Researcher: The target is a DUF2642 domain-containing protein from Chryseobacterium.

Target sequence: MREFINRVVSITLRNKTYFQGVLINLSDDWCYLKYIPVDYIVDGFVLINRRYIANIEMTDDDIFTENILKLKGIISEKNVKLDINNNVNLLLDLRSKIEIIKIELKDHHKAYIGKINIIREHSVKIHLFSPNATWLELETFLYKEIRAIYFDDDYINSLKLILPSII

Starting binder: MIDLVIVDEETGVRIELEKKEDYAEVTIRRGDEKIISRPDKEEAEEDENDMVAILAHDLGLSEEQLKGIDLEKVVRVIKER

This is the structural model for those sequences.
């Protein structure tokens, strides 16, 4: 799979959910992508938990998309550097470099948005952000329950514009 | 509809299990800490090992304290329809 670094790939999860992106890096635990949510648009970054990945491949559609992105000049753009070799190191990098993340859990498409608070060996405590633009309670998430972590996309960046207080 | 409750008075650990259609919702509480695991039946055995690691590493229980908590019962209830 490391031969796909810096290439556009397709990722299928065990529940048939699909991701497309430029593969930045791969570890035992995480797949780090420059995210392509719709054709030819790069929108932020996603870390996909390898626990839930069924397949990583490069399709003819991926090759076509990659050629378009090269013509747009966005394949060579800088990525946020993250140590994805273990969960604690990843969360430490995210906390130090990223203000707000979005977490998707393995089931029912539940998503949580917030700021990383406490990082533990098997879990992370997040200060949740309400869709009504208020800070909520702290909630603890097991790394194994996290399907994906998103950051620096248009949705998150739009919400950051209306936050009454971000540290 | 809590299907199982385990309370360990010595450590203050409380484990609650509620069965859902496709998985079990296992909530582990100690003091202000709440951690939720959502294993399906095939994950039940792995979830026991994960609960041991969580209780020891994230919640700070000793090996002796862990022996007092019937995690095997949690696994059995997860595997029951």
């Amino acid at each position: 799979m490391r031969e796909f670094i810096n290439r556009v790939v397709s990722i299928t999860l065990r529940n048939k959910t699909y991701f497309q992106g430029v593969l930045i890096n791969l570890s035992d635990d995480w797949c780090y992508l420059k995210y392509i949510p719709v054709d030819y648009i790069v929108d932020g970054f996603v870390l996909i938990n390898r626990r839930y990945i069924a397949n990583i491949e490069m399709t003819d559609d991926d090759i076509f998309t990659e050629n378009i992105l090269k013509l747009k000049g966005i394949i060579s753009e800088k990525n946020v550097k993250l140590d994805i070799n273990n969960n604690v190191n990843l969360l430490l990098d995210l906390r130090s470099k990223i203000e707000i993340i979005k977490i998707e859990l393995k089931d029912h498409h539940k998503a949580y948005i917030g700021k990383i608070n406490i990082i533990r060996e098997h879990s992370v405590k997040i200060h949740l952000f309400s869709p009504n633009a208020t800070w909520l309670e702290l909630e603890t998430f097991l790394y194994k329950e996290i399907r994906a972590i998103y950051f620096d996309d248009d949705y998150i960046n739009s919400l950051k514009l209306i936050l009454p207080s971000i540290i | 509809m809590i299907d199982l409750v385990i309370v360990d008075e010595e450590t203050g650990v409380r484990i609650e299990l509620e069965k859902k259609e496709d998985y079990a919702e296992v909530t582990i509480r100690r003091g202000d800490e709440k951690i939720i695991s959502r294993p399906d039946k095939e994950e039940a055995e792995e979830d026991e090992n994960d609960m041991v690691a969580i209780l020891a590493h994230d919640l700070g229980l000793s090996e002796e304290q862990l022996k007092g908590i019937d995690l095997e019962k949690v696994v059995r209830v997860i595997k029951e329809r």

Modeller: All structures and effects on binding here are computed predictions, presumably reasonable but not measured.

Researcher: What does I35N/I36F/P39K/D50E do to the starting binder?

Modeller: It is predicted to destabilize the complex severely, leaving no reliable binding arrangement. In the original binder, Ile35 on strand 4 rests against the target's Thr140 and Leu142, and Asp50 on helix 2 pairs with target Lys144. Ile36 and Pro39 only graze the target. A polar Asn35 may spoil the hydrophobic contact, but any of these mutations could contribute.

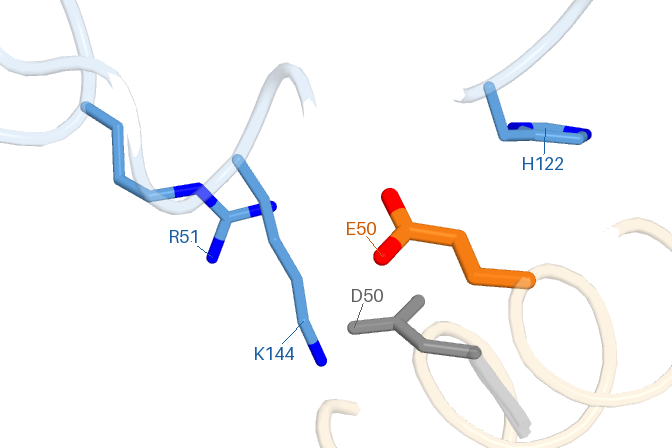
D50E is shown with the old side chain gray, the new one orange, and target Arg51, His122 and Lys144 blue. Here and below, any dashes link polar atoms that lie close in one sampled model; the text counts only contacts that most of the models share.

Researcher: And E33D/S37W/A56L/R81Q?

Modeller: This variant is predicted to stabilize the complex and becomes the baseline. On strand 4, the shorter Asp33 keeps the salt bridges to target Arg120 and Lys125 and adds a hydrogen bond to Thr140. Binder position 37 trades serine's hydrogen bond to target Lys144 for tryptophan packing against Leu142. Either change could help, while the binder's Leu56 and Gln81 make no lasting contact.

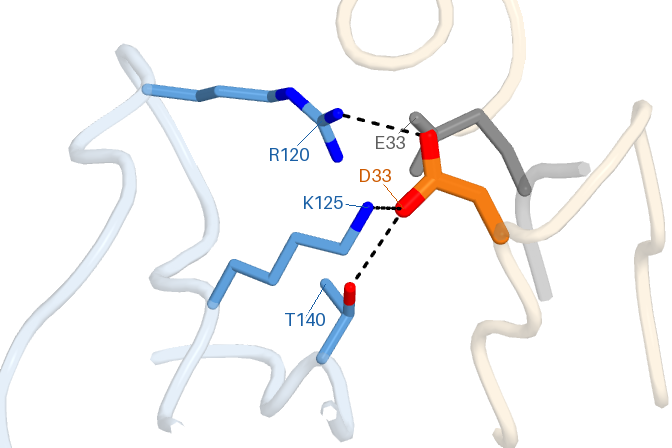
E33D appears beside target Arg120, Lys125 and Thr140.

Researcher: What about D33N/K34D, on that same strand?

Modeller: Strong destabilization of the complex is predicted, and the binder cannot be placed with confidence. A neutral Asn33 cannot keep the salt bridges to target Arg120 and Lys125, a plausible cause. The binder's Lys34 only brushes target Thr140, though reversing its charge may also matter.

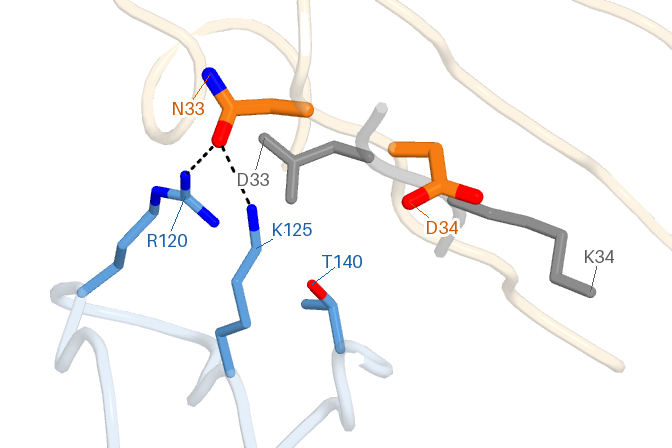
D33N/K34D is drawn with target Arg120, Lys125 and Thr140.

Researcher: How does R30F/R38T fare?

Modeller: The pair is predicted to stabilize the complex, and both are carried forward. The binder's loop residue 38 already makes backbone hydrogen bonds to target Lys106 and Glu145. Threonine keeps these and adds bonds through its hydroxyl, perhaps securing the loop. Position 30, on strand 3, has no steady target contact before or after, though an indirect contribution remains possible.

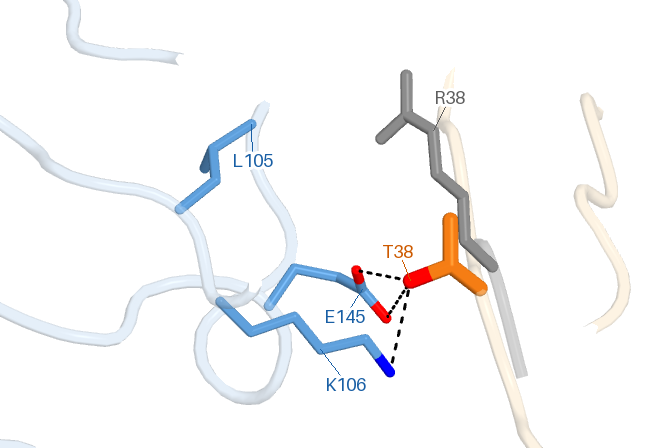
R38T is shown near target Leu105, Lys106 and Glu145.

Researcher: What happens with D50P, in helix 2?

Modeller: It is predicted to stabilize the complex and joins the baseline. Proline gives up aspartate's salt bridge to target Lys144 but still lies against that residue. The contacts alone don't explain the gain; proline's rigid ring may favor a suitable backbone shape.

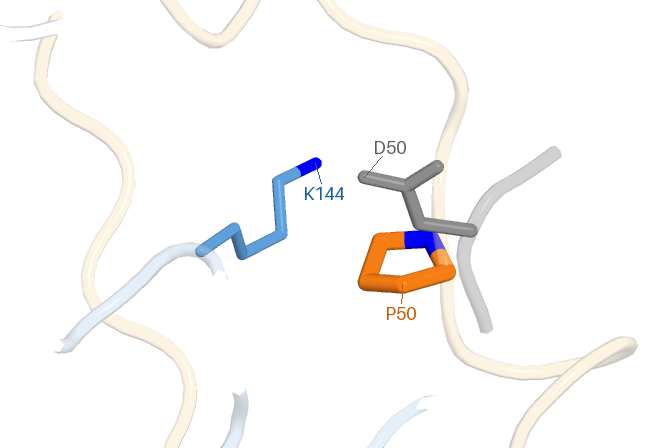
D50P appears next to target Lys144.

Researcher: And A53T/D58N, further along that helix?

Modeller: They are predicted to destabilize the complex greatly, with no dependable placement of the binder. In the baseline, Ala53 sits against target His122, while Asp58 hydrogen-bonds to the target backbone at Glu121, His122 and Ser123, and to the Ser123 side chain. A carboxylate probably suits this cluster of donors better than an amide, although the bulkier Thr53 may share the blame.

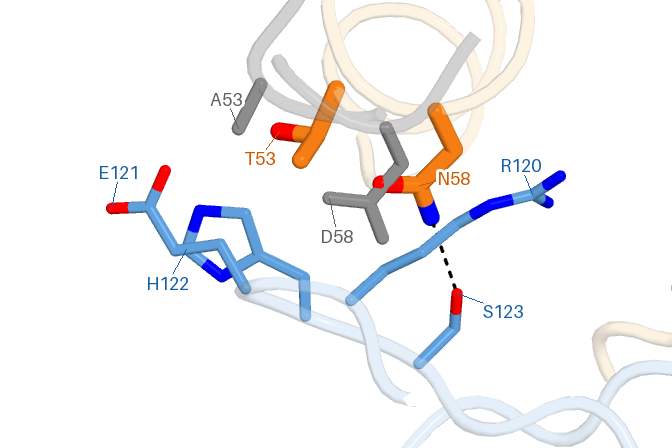
A53T/D58N is drawn with target Arg120, Glu121, His122 and Ser123.

Researcher: What comes of I36E/P39L/D47N/A53V?

Modeller: The complex is predicted to be heavily destabilized, and its geometry becomes uncertain. The binder's Ile36 and Pro39 have only glancing contacts, and Asp47 has no steady one. Val53 might crowd target His122 where alanine fits, or the other mutations might disturb the binder's strand and loops.

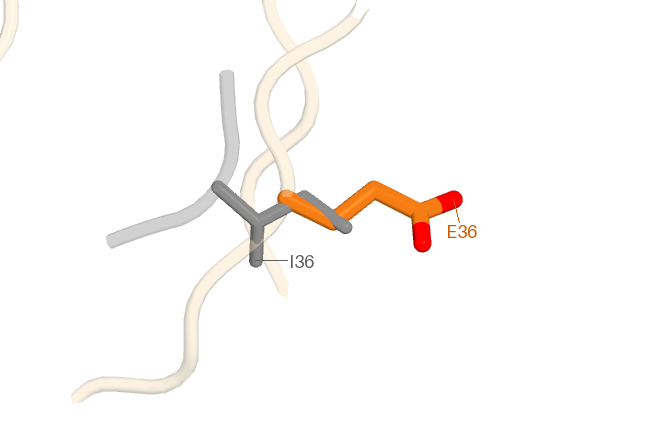
I36E is shown with no target residue near enough to draw.

Researcher: How about K34S/T38R/D47T/E48Q?

Modeller: This variant is predicted to destabilize the complex sharply. The binder's Arg38 gains salt bridges to target Glu139 and Glu145 but lacks threonine's hydroxyl bonds. Its loop residue 48 loses a backbone hydrogen bond to target Lys144, and Asp33 loses its bond to target Thr140. Contacts at positions 34 and 47 stay negligible. The new charge pairs apparently cannot cover the losses.

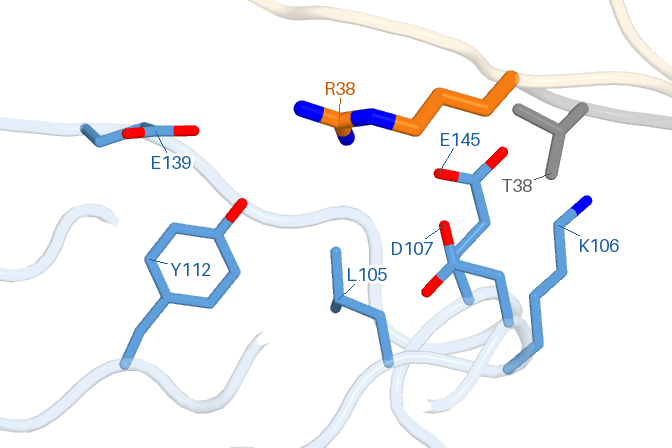
T38R appears among target residues including Lys106, Glu139 and Glu145.

Researcher: What does I35R/E48D/A53R/D58F do?

Modeller: Major destabilization of the complex is predicted, with no trustworthy binding mode. Long, charged arginines replace the binder's nonpolar Ile35 and Ala53, which meet target Leu142 and His122 respectively. Phe58 cannot supply aspartate's hydrogen bonds, and the binder residue whose backbone binds target Lys144, Glu48, changes too. Their effects cannot be separated.

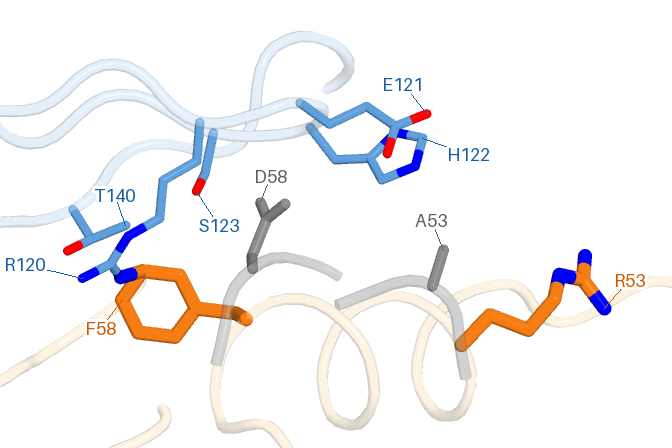
A53R/D58F is shown with target Arg120, Glu121, His122, Ser123 and Thr140.

Researcher: And K34Q/W37L/T38R/L61V?

Modeller: Together they are predicted to destabilize the complex substantially. The binder's Leu37 still meets target Leu142, with a smaller side chain than tryptophan, and positions 34 and 61 make little or no contact. Arg38 again swaps hydroxyl bonds for salt bridges to target Glu139 and Glu145, and binder Asp33 again loses its bond to target Thr140. That recurrence casts suspicion on T38R without isolating it.

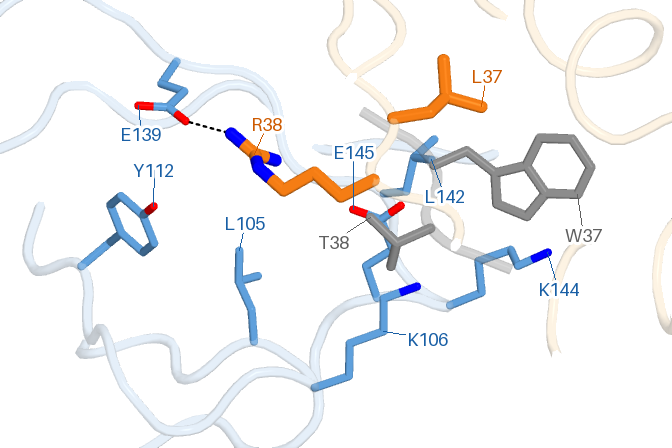
W37L/T38R is drawn among target residues including Lys106, Glu139, Leu142 and Glu145.

Researcher: What about D58Q by itself?

Modeller: That alone is predicted to destabilize the complex severely, leaving no convincing fit. Glutamine is longer than aspartate and uncharged, so it probably cannot reproduce the hydrogen bonds to the target's Glu121 to Ser123 stretch. Reach, charge or both seem to matter.

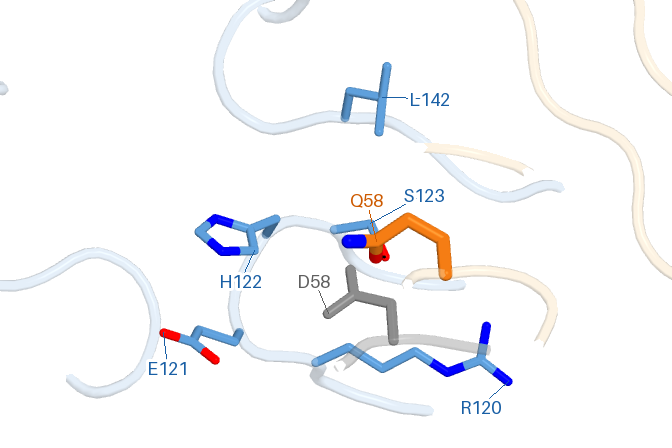
D58Q appears with target Arg120, Glu121, His122, Ser123 and Leu142.

Researcher: How does P50T compare with the baseline?

Modeller: It is predicted to destabilize the complex. Threonine loses proline's contact with target Lys144, and packing along helix 2 rearranges: binder Ala53 leaves target His122, while binder Ile54 moves from target Leu142 to His122. Proline may therefore help position this helix.

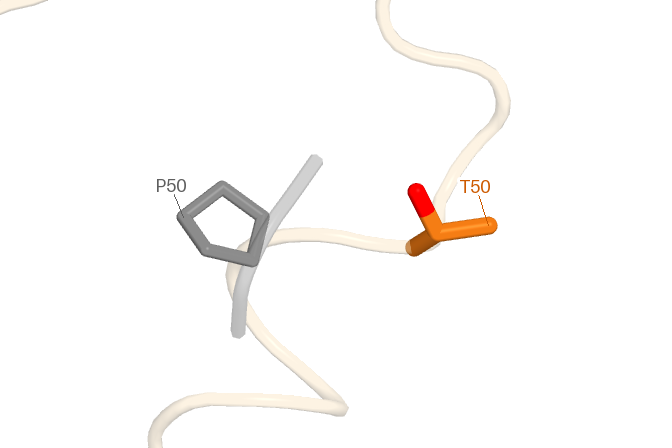
P50T is shown with the old binder laid onto the new pose and no target residue in drawing range.

Researcher: And E42K, in helix 1?

Modeller: The predicted stability of the complex is essentially unchanged, so the baseline keeps Glu42. That glutamate only skims target Arg14. Lysine brings a like charge near it at no clear cost, suggesting a peripheral position.

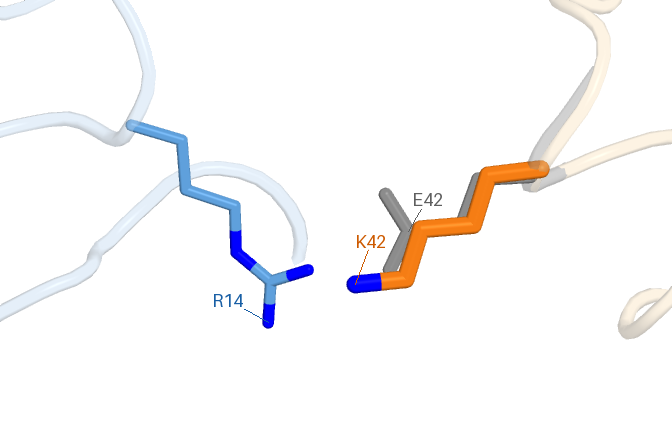
E42K is drawn beside target Arg14.

Researcher: What follows from D33Y/I54L?

Modeller: The pair is predicted to destabilize the complex greatly, and the binder's position becomes unclear. Tyrosine puts a bulky, neutral ring where Asp33 pairs with target Arg120 and Lys125. Leucine stays hydrophobic but reshapes the side chain facing target Leu142. The lost charge seems the likelier cause, though neither mutation appears alone.

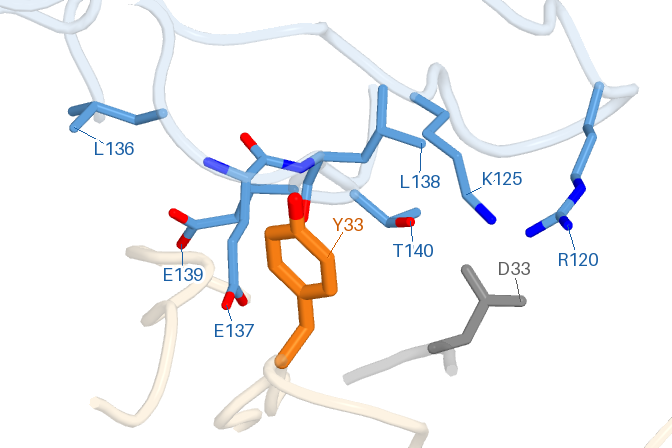
D33Y is laid onto the earlier design's pose, among target residues including Arg120, Lys125 and Thr140.

Researcher: What about the loop mutation P39E?

Modeller: Destabilization of the complex is predicted. Proline lightly contacts target Lys106, and glutamate just reaches Lys144 instead. The binder's neighboring Thr38 loses its side-chain hydrogen bond to target Glu145, even as Trp37 gains packing against target Lys144 and Glu145. Proline may hold the loop in a useful shape.

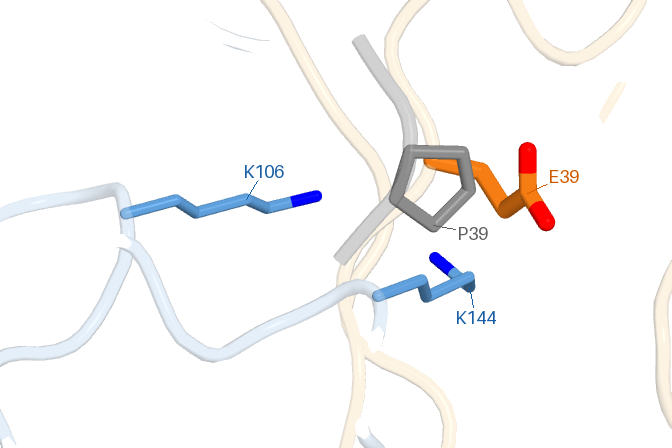
P39E appears with target Lys106 and Lys144.

Researcher: And E43N/I54F?

Modeller: This variant is predicted to destabilize the complex. On helix 1, Glu43 forms salt bridges with target Arg51 and Lys106, which asparagine hardly engages. The binder's Phe54 keeps contact with target Leu142 and adds Ser123, so the missing charge is the more evident explanation, although the larger ring could also cost something.

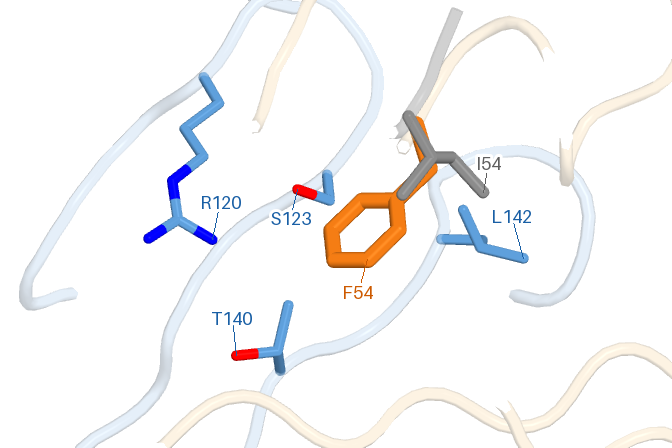
I54F is shown with target Arg120, Ser123, Thr140 and Leu142.

Researcher: How does E42F/D47N/E48F/A53Y turn out?

Modeller: The complex is predicted to be destabilized, and the binder shifts. None of the new residues contacts the target steadily, so Glu48's backbone bond to target Lys144 and Ala53's contact with target His122 are gone. The aromatic bulk may be hard to accommodate in the earlier arrangement.

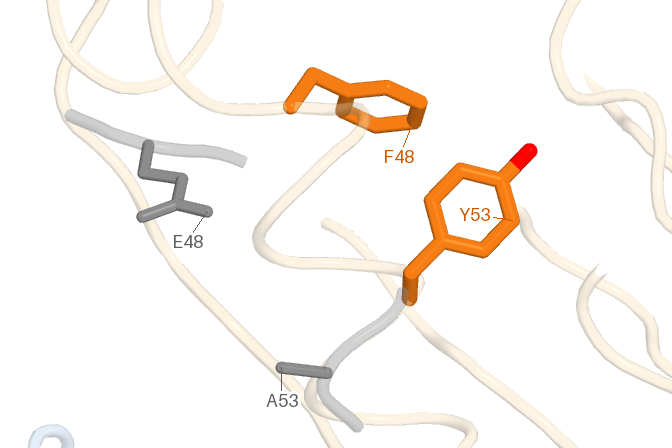
E48F/A53Y is shown with the old binder laid onto the new pose and no target residue close enough to include.

Researcher: Which design is best overall?

Modeller: The one carrying R30F/E33D/S37W/R38T/D50P/A56L/R81Q, which is predicted to form a far more stable complex than the starting binder.

Final binder: MIDLVIVDEETGVRIELEKKEDYAEVTIRFGDDKIIWTPDKEEAEEDENPMVAILLHDLGLSEEQLKGIDLEKVVRVIKEQ

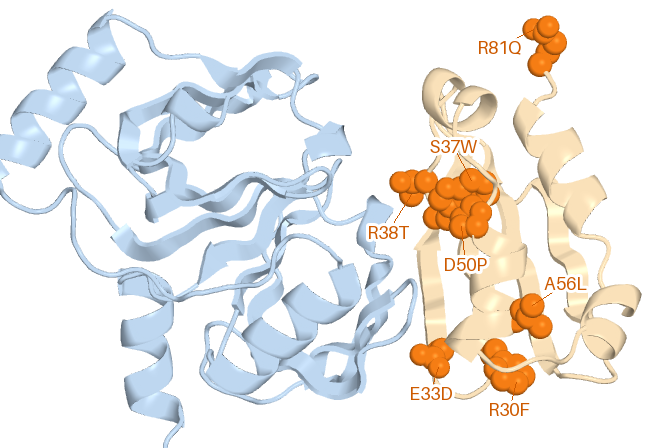
The whole final complex shows the target in pale blue, the binder in pale orange, and side chains that differ from the start as orange spheres.

Researcher: What does this target want from a binder?

Modeller: The predictions favor well-placed acids: Asp58 for the target's Glu121 to Ser123 backbone, Asp33 for its Arg120, Lys125 and Thr140, and Glu43 for its Arg51 and Lys106. They also favor hydrophobic binder residues around target Leu142, here Ile35, Trp37 and Ile54, and a small Ala53 against target His122. The binder's Thr38 offers a hydroxyl to target Lys106 and Glu145, while its Pro50 and the backbone of Glu48 engage target Lys144.

Single mutations support Asp58, Pro50 and Pro39 most directly; the other preferences are inferred from combined changes. On these predictions, avoid neutralizing the key acids, replacing those prolines, making position 35 polar, enlarging position 53, or returning arginine to position 38 just to gain salt bridges.